# Sequence Changes in a Helical Minibinder against an Archaeal Lrp/AsnC-Family Regulator

The target is an archaeal transcriptional regulator of the Lrp/AsnC family, possibly a single domain of the full protein. Structures and outcomes alike are computed: a prediction model, not a laboratory assay, decides whether each candidate counts as better or worse.

Target sequence: MEKNEDYERILSTYYGENQVVAVMMLKIDTKEAEEIAKMIAKFDVVEELFMVTGEVDIILKARFENYKALKTFILDLNTVKGIKETKTMTVVTPFKENGTVLFSQ

The site combines three kinds of surface. Helical residues supply Glu8 and Leu11, together with a patch formed by Tyr67, Lys68, Leu70, Lys71 and Ile74. Strands contribute Val20 and the run from Thr86 to Thr90. Loops add Tyr15 to Gln19, Val91 to Phe95, and Leu102 to Gln105. The binder must therefore satisfy greasy and aromatic surface, positive charge and exposed backbone at once.

The binder is an 84-residue minibinder that meets this site with its helices 1 and 3.

Starting binder sequence: DRAERRILRRRIRRAARVARQLLRFIEENGIGDPKLIRELRRLLKRADNGKIDPRELRQLRKVIARIEDELFNDDAKDAKKKAQ

Folding the sequences together gives this model.
Amino acid sequence: MEKNEDYERILSTYYGENQVVAVMMLKIDTKEAEEIAKMIAKFDVVEELFMVTGEVDIILKARFENYKALKTFILDLNTVKGIKETKTMTVVTPFKENGTVLFSQ
Amino acid sequence: DRAERRILRRRIRRAARVARQLLRFIEENGIGDPKLIRELRRLLKRADNGKIDPRELRQLRKVIARIEDELFNDDAKDAKKKAQ
């Protein structure tokens, strides 16, 4: 009945017991940036994909059933021509996603 | 202060979940730096027992990040790890 309990249910829906959510930063060959981005976008696990300003070229968010799937994705990305470097971080505590606040007030 | 403690406990629970998932992966594959794994296990046990403080929580997140760096972020460039 408390909104806190509904919120925990919503959070478990987005971040299941075993799910791993990763944020990755990529440095790429900018001459092939659009082709690389289109290729990455075909991966179903990729939920958000952006070309950004700054030291890295692409930031993406992806969702996996476990760390094994994350590792497989990283290996797959490393085979893509034009990807120079990848840096992966995993989400520990989500606070907001797709406009939905994921904490109790 | 009550709200602050609730937020801290939630953050501890979330970090412990990530740590357990990472440990499961490590154990299934028999990989990783034993020293970092031992520290991960120690901090996870403290988190599960409710004895972890904010400084140790930050340490837990840093140990997770170091392990992830070794396993995922530098597939061929970790010469220091190979030297040990």

In the starting model, binder residues Arg10, Arg14 and Gln21 on helix 1 hydrogen-bond to target backbone, while Leu22 and Phe25 cover target Tyr67. On helix 3, Glu68 and Phe72 also meet Tyr67, Asp69 pairs with target Lys87, and Asn73 reaches Thr88. This design is the first baseline.

1. The first candidate carries R11K/L22F/D75S. Call: much worse, by prediction, and the baseline stands. In the baseline, Arg11 and Leu22 sit on helix 1, the former grazing target Thr93 and the latter lying against Tyr67; Asp75, on helix 3, just reaches Asn78. The model finds no reliable placement for the changed binder, so its new contacts cannot be read, and the loss cannot be assigned to any one change.

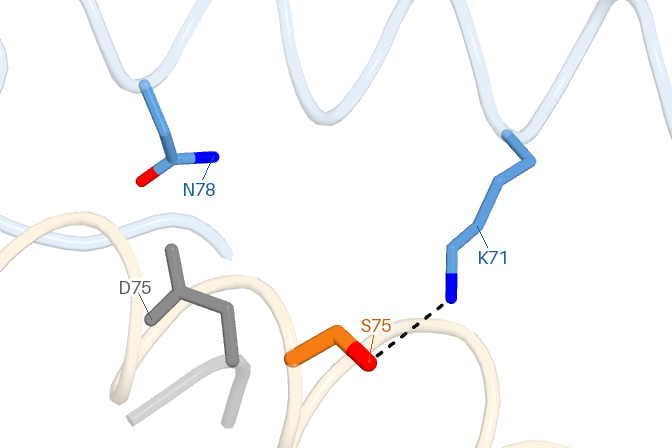
Close-up of D75S with target residues Lys71 and Asn78; the old side chain is gray, the new one orange and the target blue. Only one of the repeated predictions is pictured each time, with dashes for its possible hydrogen bonds; the text goes by what most predictions agree on, which may be fewer bonds.

2. The next candidate has a single change, E68R. In comparison to the baseline, it shows a large predicted loss of affinity for the target and is not kept. Glu68, on helix 3, hydrogen-bonds to target Tyr67 and Thr90 and lies against both. With Arg68 the model no longer settles on a binding arrangement. The original arrangement may depend on the acidic side chain, which Arg replaces with a longer, positively charged one.

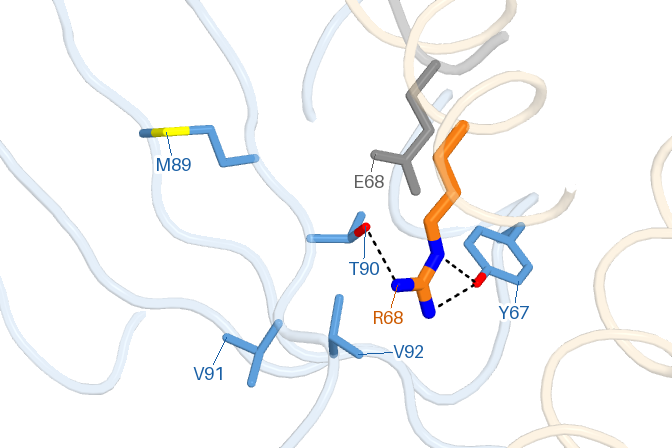
Close-up of E68R with target residues Tyr67, Met89, Thr90, Val91 and Val92.

3. This candidate combines R10Y/L22M/F25I on helix 1. Predicted binding of the target deteriorates sharply, and the baseline is unchanged. Arg10 had hydrogen-bonded to the backbone of target Leu102 and lain against Phe103; Leu22 and Phe25 had covered Tyr67, with Phe25 also touching Lys68. The new placement is too uncertain to interpret. Ile25 removes an aromatic ring facing Tyr67, a possible contributor, but the three changes are not separated.

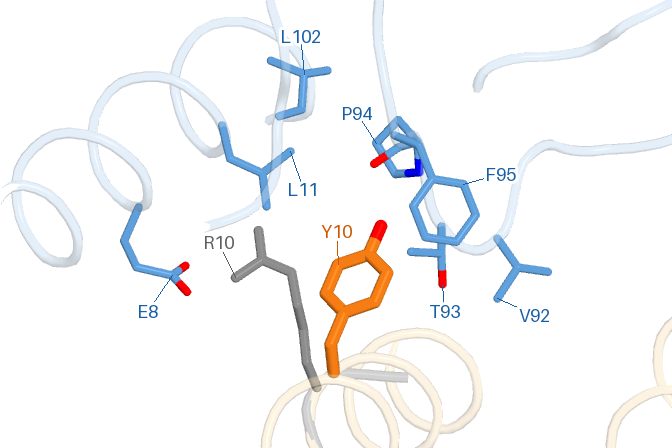
Close-up of R10Y, laid onto the earlier design's pose, with target residues Glu8, Leu11, Val92, Thr93, Pro94, Phe95 and Leu102.

4. The changes here are R10K/R13M/L22W, again on helix 1. Call: much worse, as predicted, so none is carried forward. Arg10 and Leu22 hold the contacts described above, whereas Arg13 has no lasting partner on the target. Lys10 keeps the positive charge and Trp22 adds aromatic bulk, yet the model cannot place this binder with confidence. The available contacts do not show which change is responsible.

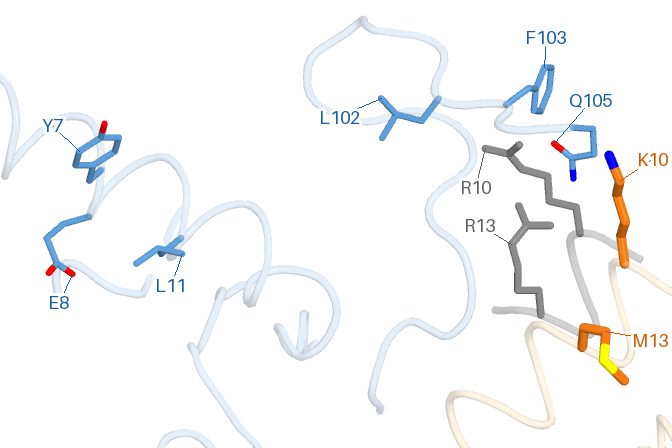
Close-up of R10K and R13M with target residues Tyr7, Glu8, Leu11, Leu102, Phe103 and Gln105.

5. Two changes on helix 3 are made together, E68K/F72L. In comparison to the baseline, the candidate shows no real change in predicted affinity, and the baseline is retained. Glu68 loses its hydrogen bonds to target Tyr67 and Thr90; Lys68 only lies against Tyr67. Phe72 had covered Tyr67, Lys71 and Ile74, and Leu72 covers these plus Leu70. The binder also sits differently on the target, so the contacts are not a like-for-like comparison. A positive residue at 68 is evidently not excluded in every arrangement.

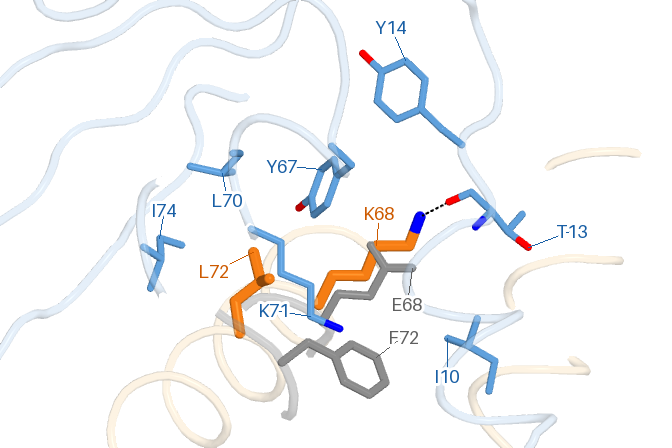
Close-up of E68K and F72L, the old binder laid onto the new pose, with target residues Ile10, Thr13, Tyr14, Tyr67, Leu70, Lys71 and Ile74.

6. A single change, L71P, falls in the middle of the helix 3 contact surface. Predicted binding deteriorates sharply, and the change is dropped. Leu71 contributes through its own backbone, which hydrogen-bonds to target Lys71. After the change no dependable complex is modelled. Proline fits poorly within a helix, so disruption of helix 3 is a likely cause.

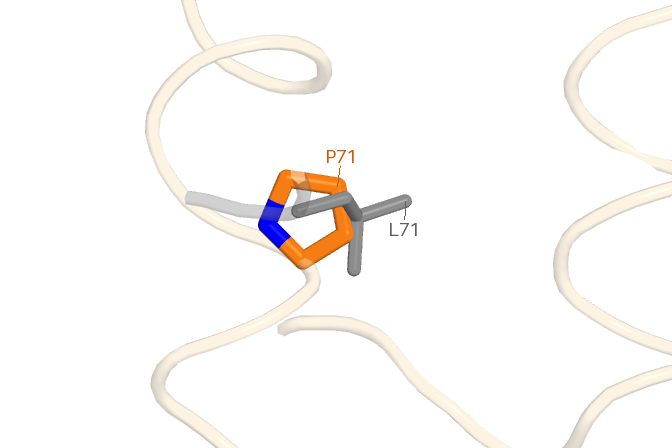
Close-up of L71P, laid onto the earlier design's pose, with no target residue close enough to be drawn.

7. The next pair, R11Q/F25Y, lies on helix 1. Call: better, by prediction, and both changes enter the baseline. Gln11 grazes target Thr93, as Arg11 did, and now Phe95 as well. Tyr25 keeps the contacts of Phe25 with Tyr67 and Lys68. Tyr retains the aromatic ring and adds a polar group, which may suit this mixed surface, but the listed contacts barely change and do not explain the gain.

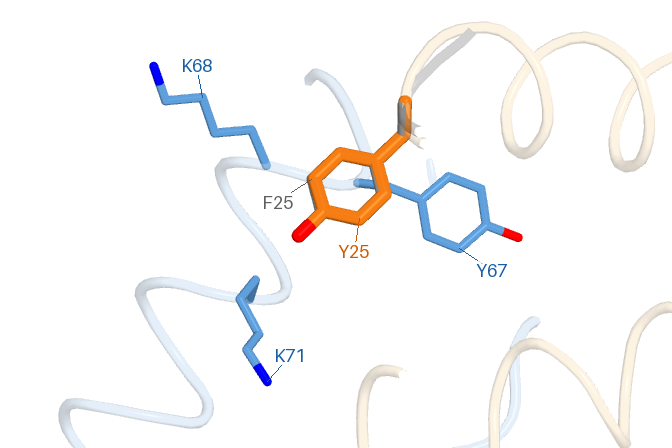
Close-up of F25Y with target residues Tyr67, Lys68 and Lys71.

8. R10Y is now tested alone on the updated baseline. In comparison to it, the candidate shows a gain in predicted affinity for the target, and Tyr10 is carried forward. In this baseline Arg10 lies against target Tyr7 and pairs with Glu8. Tyr10 instead covers Leu11, Thr93, Pro94 and Phe103 and hydrogen-bonds to the backbone of Pro94. Nearby, Ile7 gains Phe103, while Arg14 gives up backbone hydrogen bonds to Tyr15 and Val92. An aromatic, partly polar side chain probably suits this greasy pocket better than a charged one.

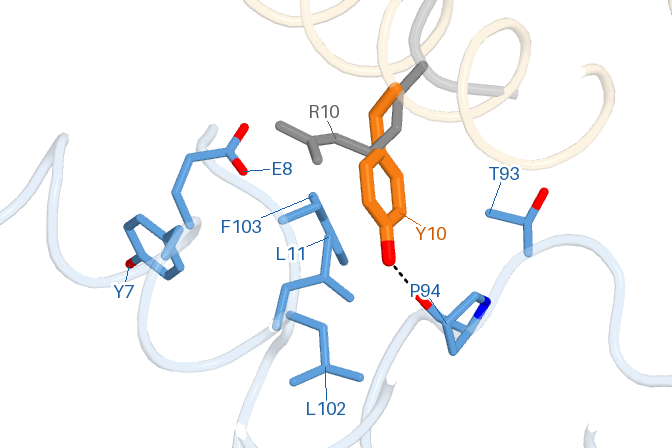
Close-up of R10Y with target residues Tyr7, Glu8, Leu11, Thr93, Pro94, Leu102 and Phe103.

9. R6H/R61H places a histidine on each of helices 1 and 3. Predicted binding remains comparable, and the baseline keeps both arginines. Arg6 loses its hydrogen bond to the backbone of target Gln105, and His6 only brushes Ser104. His61 still lies against Val92, as Arg61 did. Elsewhere Val18 gains Val92 and Arg17 loses Glu17. These modest exchanges may offset one another.

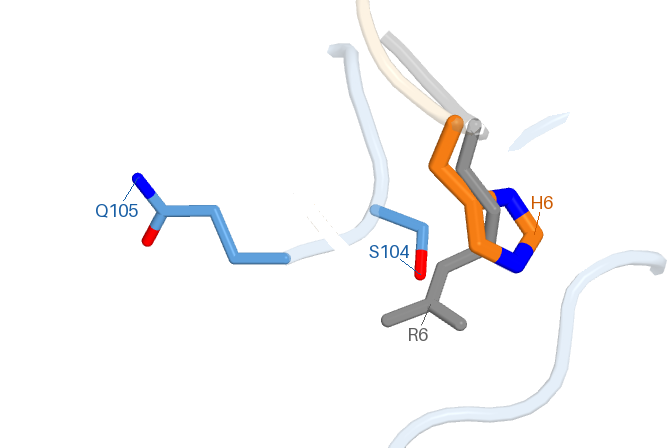
Close-up of R6H with target residues Ser104 and Gln105.

10. R13A/N73M changes one residue on each contact helix. Call: much worse, as predicted, and neither is kept. Position 13 has no steady target contact before or after. Asn73, on helix 3, covers target Lys87 and Thr88 and hydrogen-bonds to the backbone of Thr88; Met73 loses all of this. A nonpolar side chain is a poor substitute for that polar contact, a plausible reason for the loss, though the changes are not tested apart.

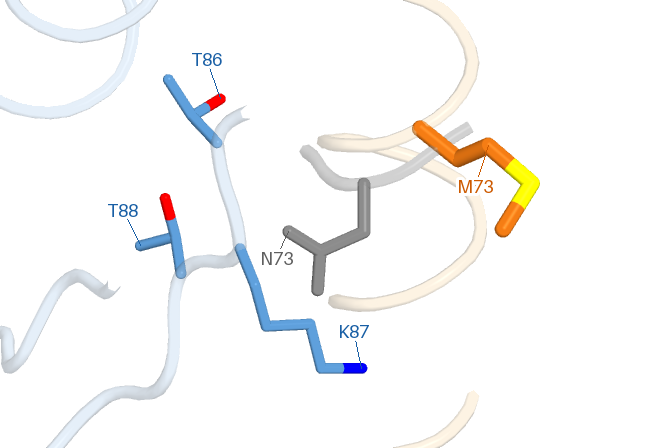
Close-up of N73M with target residues Thr86, Lys87 and Thr88.

11. This candidate carries I7F/Y25H/D75E. In comparison to the baseline, it shows a predicted loss of affinity for the target, and the baseline stays. Phe7 keeps target Phe103 and adds Phe95, and Glu75 preserves the salt bridge of Asp75 with Lys71. His25, however, touches only Tyr67, where Tyr25 also met Lys68. That narrower contact may contribute, although Tyr10 and Arg17 gain backbone hydrogen bonds elsewhere.

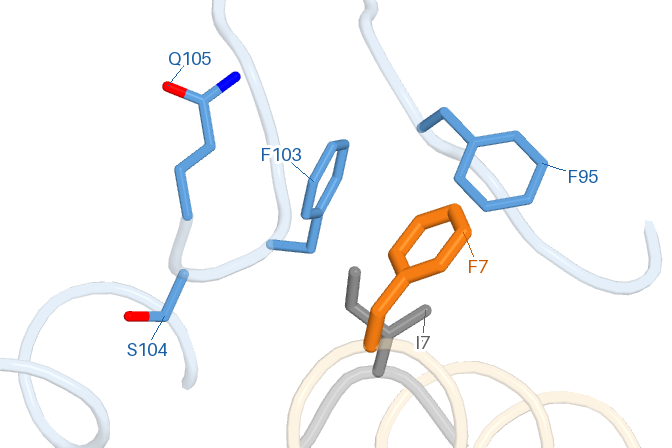
Close-up of I7F with target residues Phe95, Phe103, Ser104 and Gln105.

12. I7L/V18Y alters two greasy positions on helix 1. Predicted binding deteriorates sharply, so Ile7 and Val18 remain. Leu7 keeps target Phe103 and adds Phe95. Val18 had only light contacts; Tyr18 hydrogen-bonds to Tyr67 and Thr90 and covers both, along with Val92. Arg24 even gains a salt bridge with Glu17. The contact list grows while the prediction falls, so contacts do not explain this result.

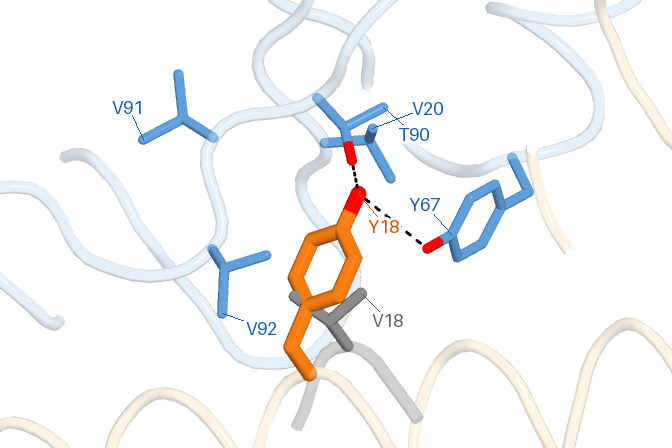
Close-up of V18Y with target residues Val20, Tyr67, Thr90, Val91 and Val92.

13. Y25L/F72L replaces an aromatic residue on each contact helix. Call: much worse, by prediction, and both aromatics stay. Leu25 keeps target Tyr67 but loses Lys68. Leu72 keeps Leu70, Lys71 and Ile74 but loses Tyr67. Reduced aromatic cover around Tyr67 is a reasonable explanation for the pair; neither change is isolated.

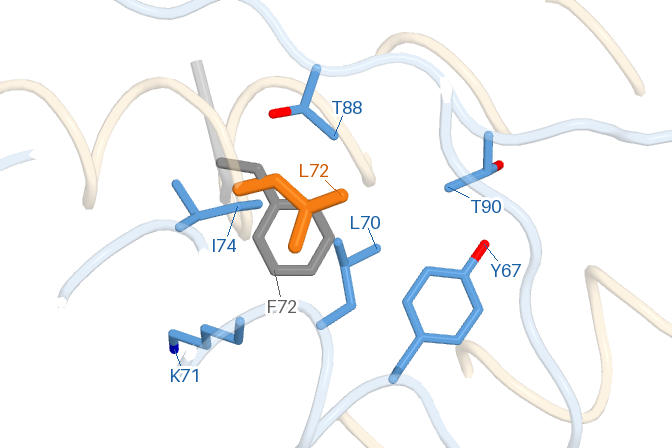
Close-up of F72L with target residues Tyr67, Leu70, Lys71, Ile74, Thr88 and Thr90.

14. Three helix 1 changes are combined, R14N/Q21M/N29E. In comparison to the baseline, the candidate shows a gain in predicted affinity for the target, and all three are carried forward. Asn14 exchanges target Leu11 for Pro94 while keeping Thr93. Met21 gives up the backbone hydrogen bonds of Gln21 to Asn18 and Gln19 but covers Glu17, Gln19, Val20 and Tyr67. Glu29 grazes Lys68, an opposite charge. Tyr10 also gains Leu102. Broader nonpolar cover from Met21 may help, but credit belongs to the set.

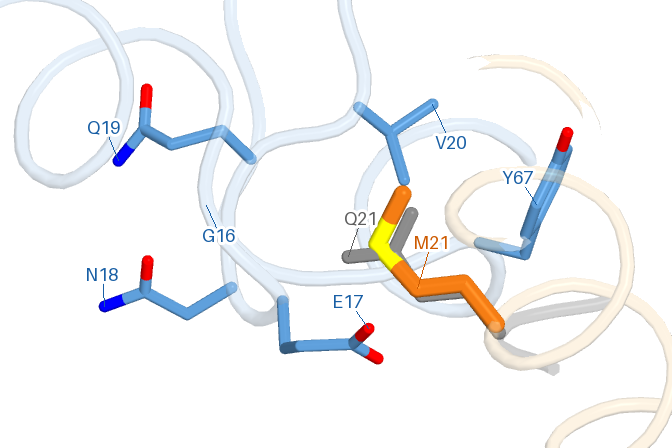
Close-up of Q21M with target residues Gly16, Glu17, Asn18, Gln19, Val20 and Tyr67.

15. Y10Q/N14H/A15T changes three neighbouring positions on helix 1. Predicted binding deteriorates sharply, and the baseline is retained. Tyr10 had covered target Leu11, Thr93, Pro94, Leu102 and Phe103, with hydrogen bonds to the backbone of Pro94 and Leu102; Gln10 makes only glancing contacts. His14 regains Leu11, and Thr15 reaches Val92. Gln lacks an aromatic ring to fill the pocket, which probably contributes to the loss.

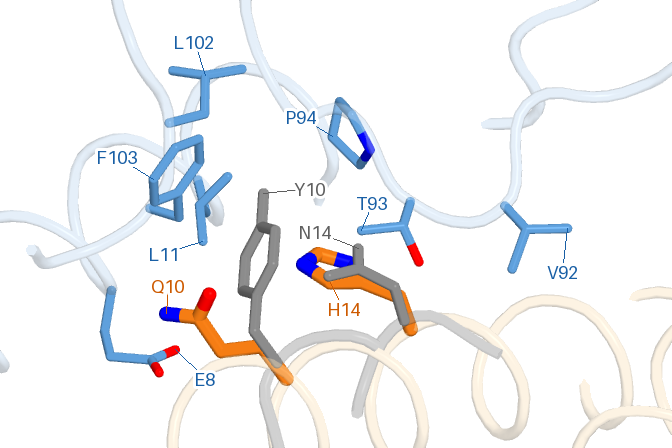
Close-up of Y10Q and N14H with target residues Glu8, Leu11, Val92, Thr93, Pro94, Leu102 and Phe103.

16. Y10M/Y25Q/A76L spans both contact helices. Call: much worse, as predicted, and no change is adopted. Met10 covers target Phe95 and Phe103 but loses the other contacts of Tyr10, including both backbone hydrogen bonds. Gln25 still covers Tyr67 and Lys68 and adds a hydrogen bond to the backbone of Lys68, while Leu76 gains Glu85 and Thr86. The loss of Tyr10's combined aromatic and polar character is a likely factor, not an isolated one.

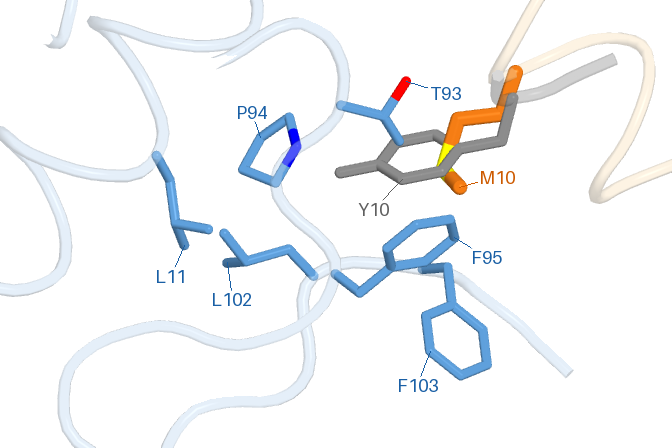
Close-up of Y10M with target residues Leu11, Thr93, Pro94, Phe95, Leu102 and Phe103.

The best design overall is therefore the baseline set by R14N/Q21M/N29E, which also carries R11Q, F25Y and R10Y. Its predicted affinity is far better than that of the starting design, and its modelled interface is confident.

Final binder sequence: DRAERRILRYQIRNAARVARMLLRYIEEEGIGDPKLIRELRRLLKRADNGKIDPRELRQLRKVIARIEDELFNDDAKDAKKKAQ

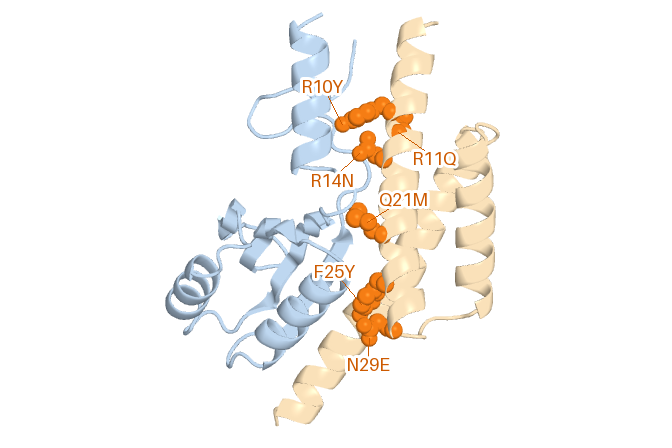
The whole final complex, with the target pale blue, the binder pale orange and the side chains that differ from the start shown as orange spheres.

Taken together, the predictions favor a binder with two cooperating helices. On helix 1, position 10 carries the clearest lesson: Tyr, tested alone on an improved baseline, suits the pocket around target Leu11, Pro94 and Phe103, whereas Gln and Met appear only in losing combinations. Position 25 favors an aromatic residue with a polar group over Tyr67 and Lys68; Tyr arrives in a winning pair, and Ile, Leu, His and Gln all occur in losing sets. Met21 and Asn14 belong to a successful group, but their separate value is unknown. Leu22 is best left alone, since Phe, Met and Trp there all accompany large losses.

On helix 3, the predictions favor keeping Glu68 for Tyr67 and Thr90, although Lys is tolerated in a different arrangement alongside Leu72. Phe72 supports the same patch, and polar Asn73 suits the backbone at Thr88. Proline at position 71 is to be avoided. Finally, added contacts alone are a weak guide: Tyr18 brings several, yet its candidate is predicted to be much worse.